# Fitting a helical minibinder to a bacterial ribosomal protein

Prolines, methionines and glycines offer a binder nonpolar surface but little scope for side-chain hydrogen bonds. The site on this bacterial ribosomal protein mixed such residues with polar and charged ones, so a 66-residue minibinder had to cover the first kind while accommodating the second. All structures and outcomes were computed, not measured, so the effects on binding are predictions that no experiment has tested.

Target: MVLPEGTGKNVRVAVFAQNEKVEEAKKAGADIVGLEDLASDIKSGKLDFDLLIATPDTMRVVGTLGQVLGPRGLMPNPKVGTVTSDVAEAVKNGKSGQIQFRTDKSGMCTVQWGRQSFLPINLNLT

Starting binder: SKSGKLSAEEFADLLFEAAGLKDTDKYKEFKELAKEYEEAFKKEGIEIDDDFYDLLKNMFETFINS

This is the structural model for those sequences.
């Protein structure tokens, strides 16, 4: 009973990327890939994704979205691995259900943006 | 340092000092985060410029209001 009925729920992965990274993200299975158009959608309140990844060269655009992304816990972060040039790996990790609470070393903690009200996984306890 | 170029940690120091928050856990957390972004940019060969400082400033405002 723990898993969703019907089709499995997909983690919807959006990627901020440009140039050759666009194709890498798409090949890895990203649901949304863009830059200015993705930023415009986010600013208008269209957040049709569960995870946001960004390349460092696009962060100048992503940084302008902090007021929208921060409270929702969606802001890309290099400590979690969502700010990376290796978009293929990041998309695969997000799609595989490996939650982005990476602790590469003992004692390293994820920095939480905004309130801790991003959706936890709700397992039926029955 | 040279005119106008600050490290991510130095810029974070200025932001927190101006806000009066320098002796807080948020200060230590944000400094480490800012350093991580700077390292990611340098790894990609991206110049640390005004866009980077604007990124940190936007992050700071969200971070302290959380």
């Amino acid at each position: 009973m723990v898993l969703p009925e019907g089709t499995g729920k997909n983690v919807r992965v959006a990627v901020f990327a440009q140039n050759e990274k666009v194709e890498e993200a798409k090949k890895a299975g990203a649901d949304i890939v863009g830059l200015e158009d993705l930023a415009s959608d986010i600013k208008s309140g269209k957040l049709d994704f569960d995870l946001l990844i960004a390349t460092p060269d696009t962060m100048r655009v992503v940084g302008t979205l902090g007021q929208v992304l921060g409270p929702r816990g969606l802001m890309p972060n290099p400590k979690v691995g969502t700010v990376t040039s290796d978009v293929a790996e990041a998309v695969k990790n997000g799609k595989s259900g490996q939650i982005q609470f990476r602790t590469d070393k003992s004692g390293m903690c994820t920095v939480q943006w905004g309130r801790q009200s991003f959706l936890p996984i709700n397992l039926n306890l029955t | 340092s040279k005119s106008g170029k600050l490290s991510a940690e130095e810029f974070a120091d200025l932001l927190f000092e101006a806000a009066g928050l320098k002796d807080t856990d948020k200060y230590k957390e944000f400094k480490e985060l800012a350093k991580e972004y700077e390292e990611a940019f340098k790894k990609e060969g991206i110049e640390i410029d005004d866009d980077f400082y604007d990124l940190l400033k936007n992050m700071f405002e969200t971070f302290i209001n959380s």

In the starting model, the binder's second helix and the following loop met target P56, M59, P78 and K79, among others. Its third helix ran past target M59, R60, G63 and G70. Each round applied one or more swaps, always in the binder, to the incumbent, the best design up to that point.

## The second and third helices

Round 1 combined E44L, I46L and E61L, and ranked worse. Binder E44 had rested against target P56 and hydrogen-bonded to S85, binder I46 had covered target P56 and D57, and binder E61 had only grazed target Q67. The variant could not be placed reliably. Leucine cannot replace glutamate's hydrogen bond, a plausible cost, although the swaps were not separated.

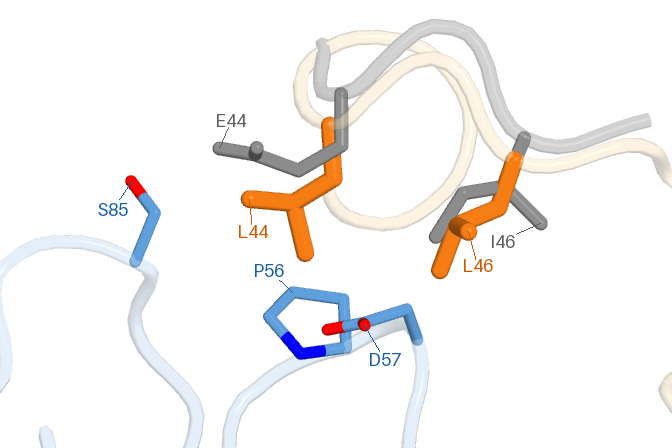
E44L and I46L laid onto the earlier pose near target P56, D57 and S85, with old side chains gray, new ones orange and target residues blue. Dashes in these pictures mark polar contacts in a single prediction; the text counts only contacts that most of the models share.

In round 2, M59L ranked better and became the incumbent. The binder's methionine, on the third helix, had scarcely reached target M75, whereas leucine settled against it as the pose shifted. A branched, less flexible side chain may have given the target's methionine a firmer nonpolar partner.

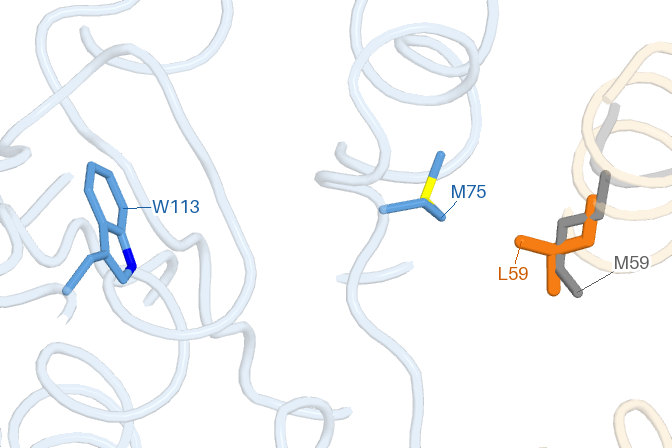
Binder swap M59L beside target M75 and W113.

Round 3, N58H, ranked about level with the incumbent and was not kept. Binder N58 had touched target G63 and hydrogen-bonded to its backbone. Histidine gave up that bond but spread across G63 and T64. The pose moved, and binder E36 lost contact with target P78, so gains and losses may have cancelled.

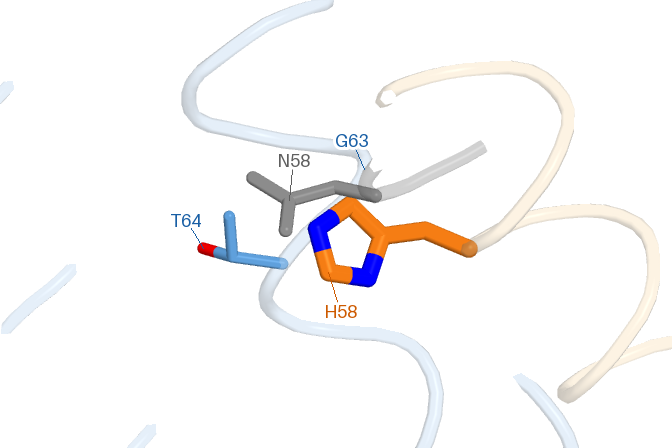
N58H with target G63 and T64.

F41M and E44L, in round 4, ranked far lower. From the second helix, binder F41 had covered target P56 and M59, while E44 had contacted P56 and bonded to S85. No dependable pose emerged. Removing a rigid ring and a hydrogen-bonding group around the same proline probably undermined that patch, though neither swap could be blamed individually.

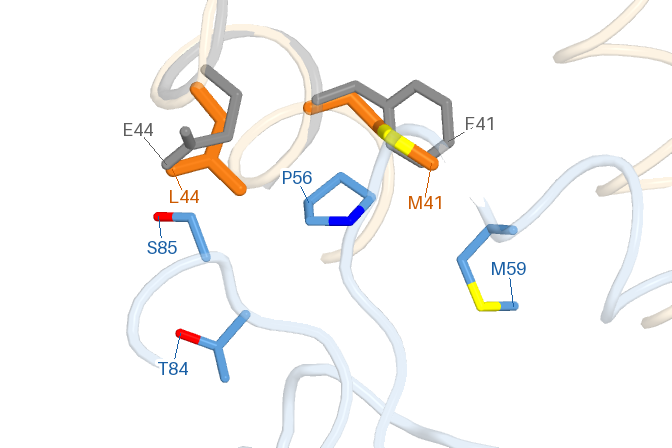
F41M and E44L overlaid on the earlier pose, with target P56, M59, T84 and S85.

Round 5 paired K5D with L33D and was superior by the score, so both were carried forward. Binder position 5, in a loop, had no lasting target contact in either form. On the second helix, L33 had leaned on target K79, and D33 instead hydrogen-bonded to target N77. In the shifted pose, binder Y37 gained target N77 and lost V83. Aspartate plausibly suited this polar, positively charged edge, but K5D may also have contributed.

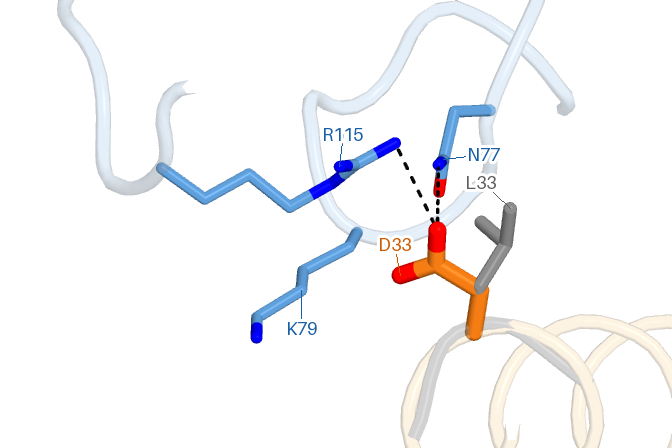
L33D near target N77, K79 and R115, with the old binder laid onto the new pose.

With E61L and T62G, round 6 ranked worse. On the third helix, binder E61 had made no persistent contact, and leucine merely brushed target Q67. Binder T62 had sat against target G66, while glycine only skimmed G66, G70 and P71. The pose shifted, and binder E44 no longer packed against target S85. Lacking a side chain, glycine may have left a gap and loosened the helix.

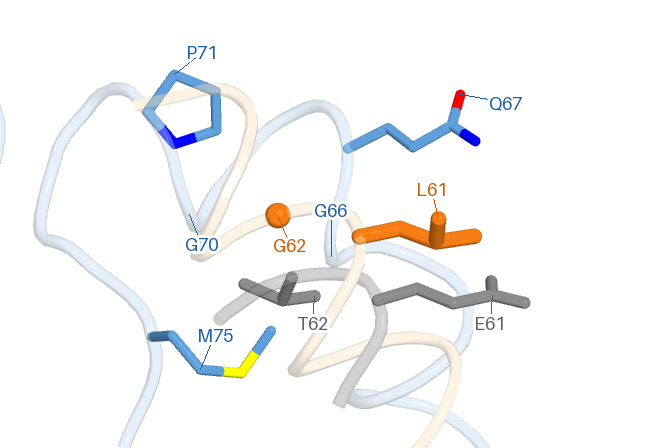
E61L and T62G beside target G66, Q67, G70, P71 and M75.

## Around the target's methionines and prolines

Round 7 introduced F41I and L55Y and ranked far worse. Binder F41 had contacted target P56 and M59, and binder L55 had met the same methionine from the third helix. The variant had no trustworthy placement. Shrinking one partner of that methionine while enlarging the other may have spoiled their joint fit.

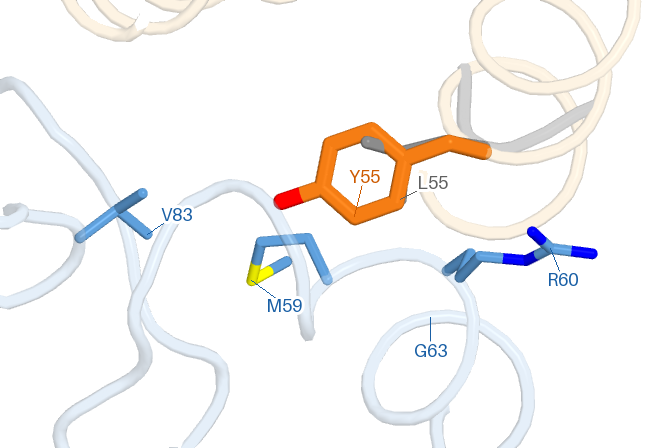
L55Y overlaid on the earlier pose, near target M59, R60, G63 and V83.

L55F, N58D and L59M made round 8 far inferior by the score. Binder F55 kept leucine's contact with target M59 and added G63. Binder D58 still touched target G63, binder M59 still touched target M75, and binder D51 gained contact with target R60. These contacts did not explain the drop. L59M did reverse the favorable swap of round 2, but the aromatic bulk or the new charge could also have mattered.

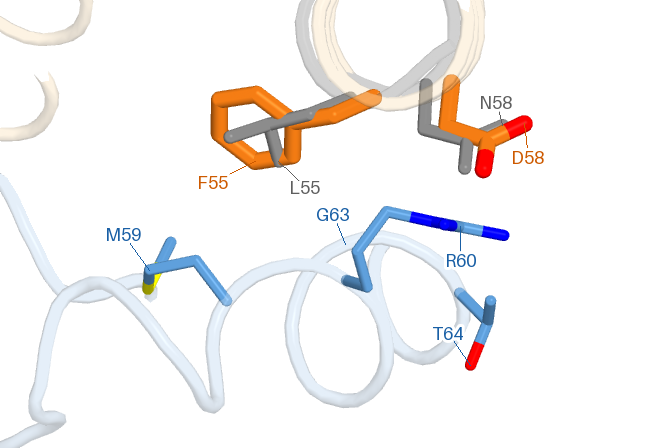
L55F and N58D with target M59, R60, G63 and T64.

Round 9, carrying D33K, Y37V and F41Y, also ranked much lower. Binder D33 had bonded to target N77, and binder F41 had covered target P56 and M59. Binder Y37 had spanned target M59, N77 and P78 while hydrogen-bonding to the backbone of P76. The model found no convincing pose. Valine has neither tyrosine's reach nor its hydroxyl, and lysine brought positive charge near target K79, so several causes were plausible.

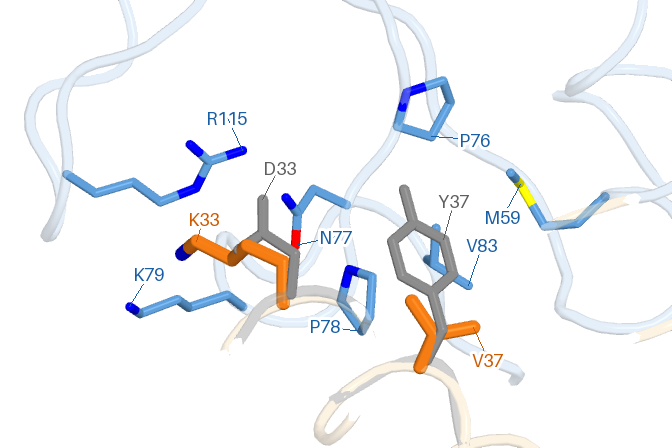
D33K and Y37V laid onto the earlier pose, near target M59, P76, N77, P78 and K79.

## The binder's C-terminus and the edges of the site

In round 10, N58H together with S66N ranked higher, and both swaps were kept. Binder H58 extended asparagine's contact with target G63 to include T64. At the C-terminus, binder S66 had hardly met target G70, whereas N66 lay against G70 and P71. Since N58H alone had been neutral on an earlier incumbent, the longer terminal side chain was the likelier source of the gain.

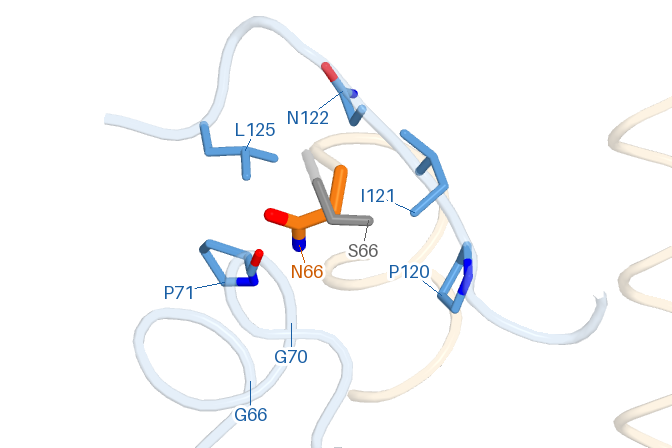
S66N with target G66, G70, P71 and nearby P120 and N122.

Round 11 applied I46L and N66S and ranked lower. In the loop between the binder's second and third helices, L46 touched target P56 and D57 just as isoleucine had. Binder S66, however, lost asparagine's hold on target G70 and P71. The contacts pointed to the shortened terminal side chain as the probable cost.

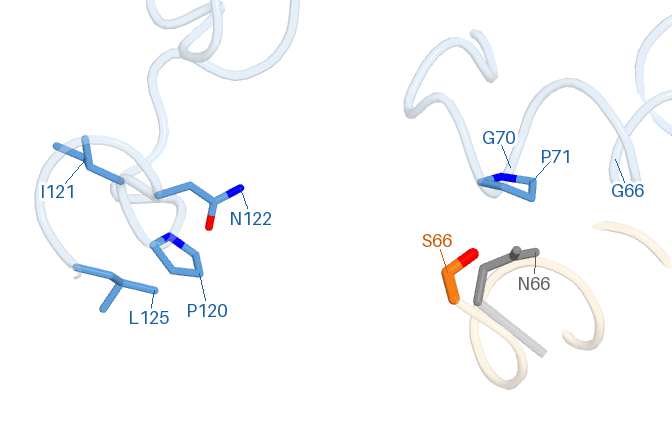
N66S beside target G66, G70, P71 and nearby P120 and N122.

E32Q, E36F and F41Y, all on the second helix, left round 12 far inferior by the score. Binder Q32 hydrogen-bonded to target K79, which E32 had by then only grazed. Binder F36 kept the contact with target P78 and added K79. Binder Y41 retained target P56 but lost M59. Its hydroxyl may have been unwelcome on this nonpolar patch, although removing two negative charges near the lysine could also have hurt.

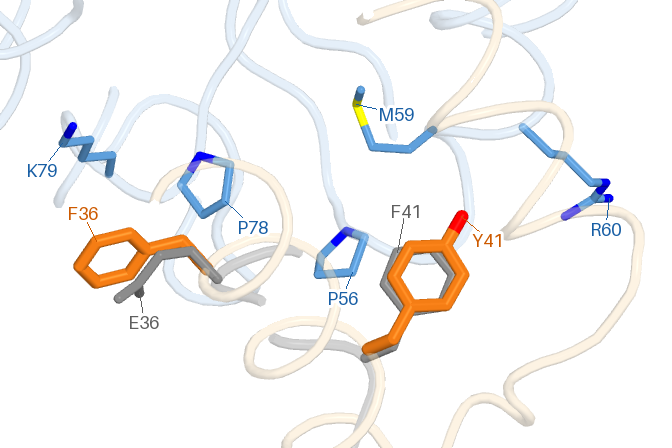
E36F and F41Y with target P56, M59, R60, P78 and K79.

Round 13 tested I46L alone, which ranked essentially the same and was not adopted. Both side chains covered target P56 and D57, suggesting that this loop position accepted either branching pattern. That made the companion swaps the likelier culprits in rounds 1 and 11.

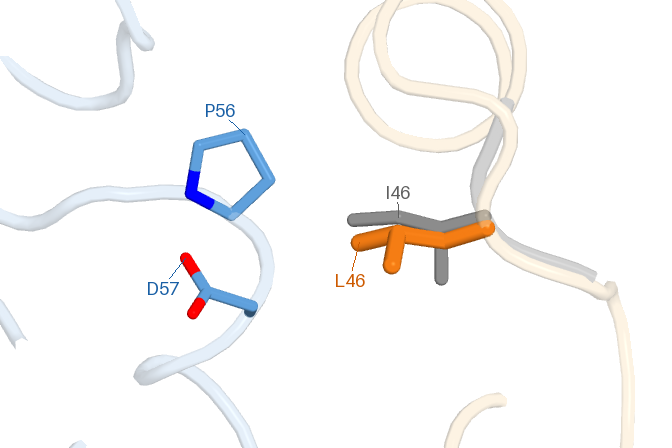
I46L against target P56 and D57.

The round 14 variant, with E36D, T62A and N66S, ranked worse. Binder D36 traded glutamate's contact with target P78 for a salt bridge to K79, and binder A62 still reached target G66. Binder S66 again let go of target G70 and P71, while binder Y37 lost target N77. The new salt bridge apparently did not make up for the lost packing.

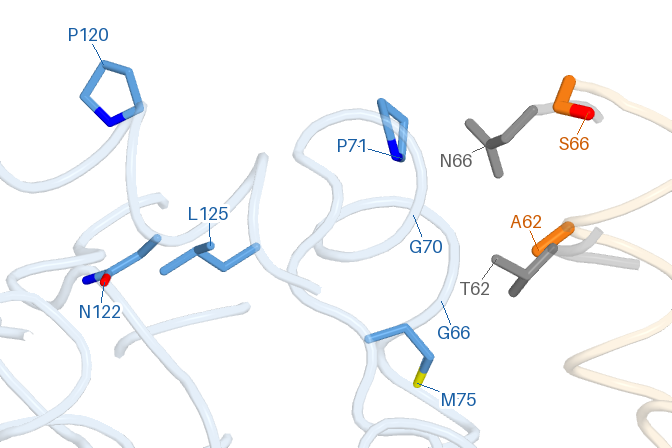
T62A and N66S near target G66, G70, P71 and M75.

## The binder's loops and the end of its third helix

Round 15 brought K2Q, S3Y and E47P, ranked better, and supplied the new incumbent. All three positions lay in loops, without steady target contact before or after. Elsewhere, binder E32 gained packing against target K79. Proline may have stiffened the loop beside binder I46, but the contacts gave no direct explanation and did not single out any swap.

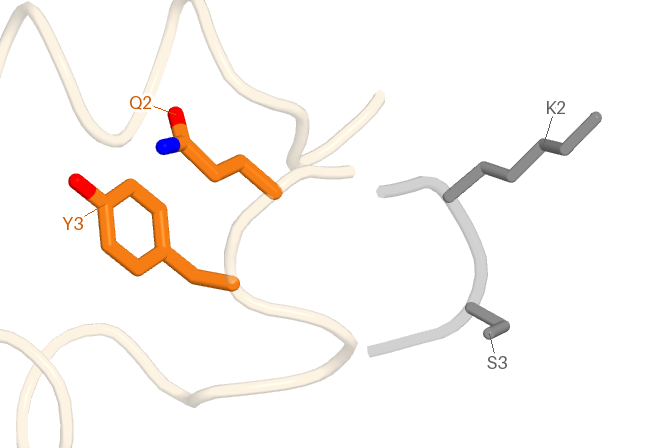
K2Q and S3Y, with the old binder laid onto the new pose and no target residue close enough to draw.

In round 16, T62G alone ranked far lower. Binder T62 had rested on target G66, and glycine made no lasting contact. The pose shifted, and binder N66 came away from target G70 and P71. As round 6 had suggested, a side chain here seemed to support the end of the helix, and by now the terminal contact appeared to depend on it too.

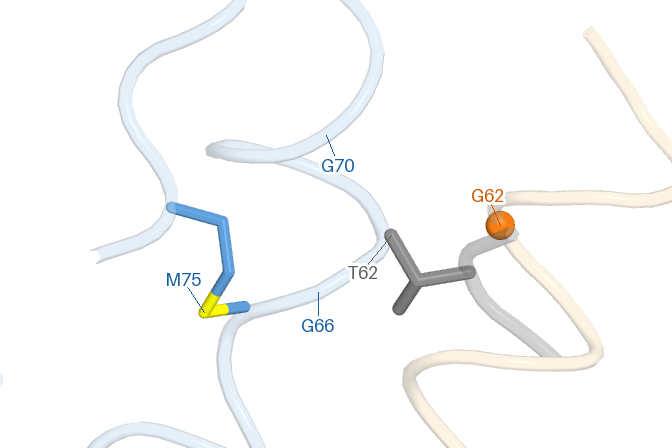
T62G with target G66, G70 and M75.

## What this target wants from a binder

The best design was the round 15 incumbent, carrying K2Q, S3Y, K5D, L33D, E47P, N58H, M59L and S66N. It ranked far better than the start, and its interface was predicted with confidence.

Final binder: SQYGDLSAEEFADLLFEAAGLKDTDKYKEFKEDAKEYEEAFKKEGIPIDDDFYDLLKHLFETFINN

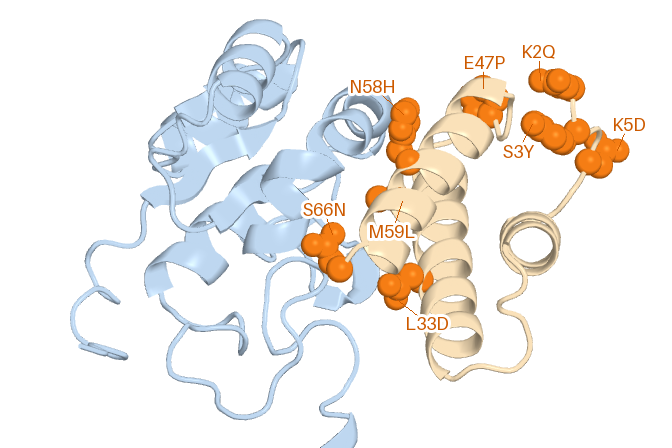
The final complex, with the target pale blue, the binder pale orange and side chains that differ from the start as orange spheres.

The predictions favored a closely fitted nonpolar center: binder F41 over target P56 and M59, binder L55 against target M59, and binder L59 against target M75. Isoleucine or leucine served at binder position 46. Binder Y37 supplied both a ring against target P78 and a hydrogen bond to the P76 backbone.

Around that center, the favored design placed acidic side chains. In its model, binder E32 and D33 formed salt bridges with target K79, binder D51 paired with target R60, and binder E44 hydrogen-bonded to target S85. Along the target's glycine-rich stretch, the predictions favored side chains that reached the surface, with binder T62 on G66 and binder N66 on G70 and P71. Histidine and asparagine ranked alike at binder position 58.

The clearest things to avoid, by these predictions, were glycine at binder position 62, methionine at 59 and serine at 66. Every variant that replaced binder F41, Y37, E44 or L55 also ranked lower, though always alongside other swaps. Extra contacts did not guarantee a higher rank when other parts of the fit changed with them.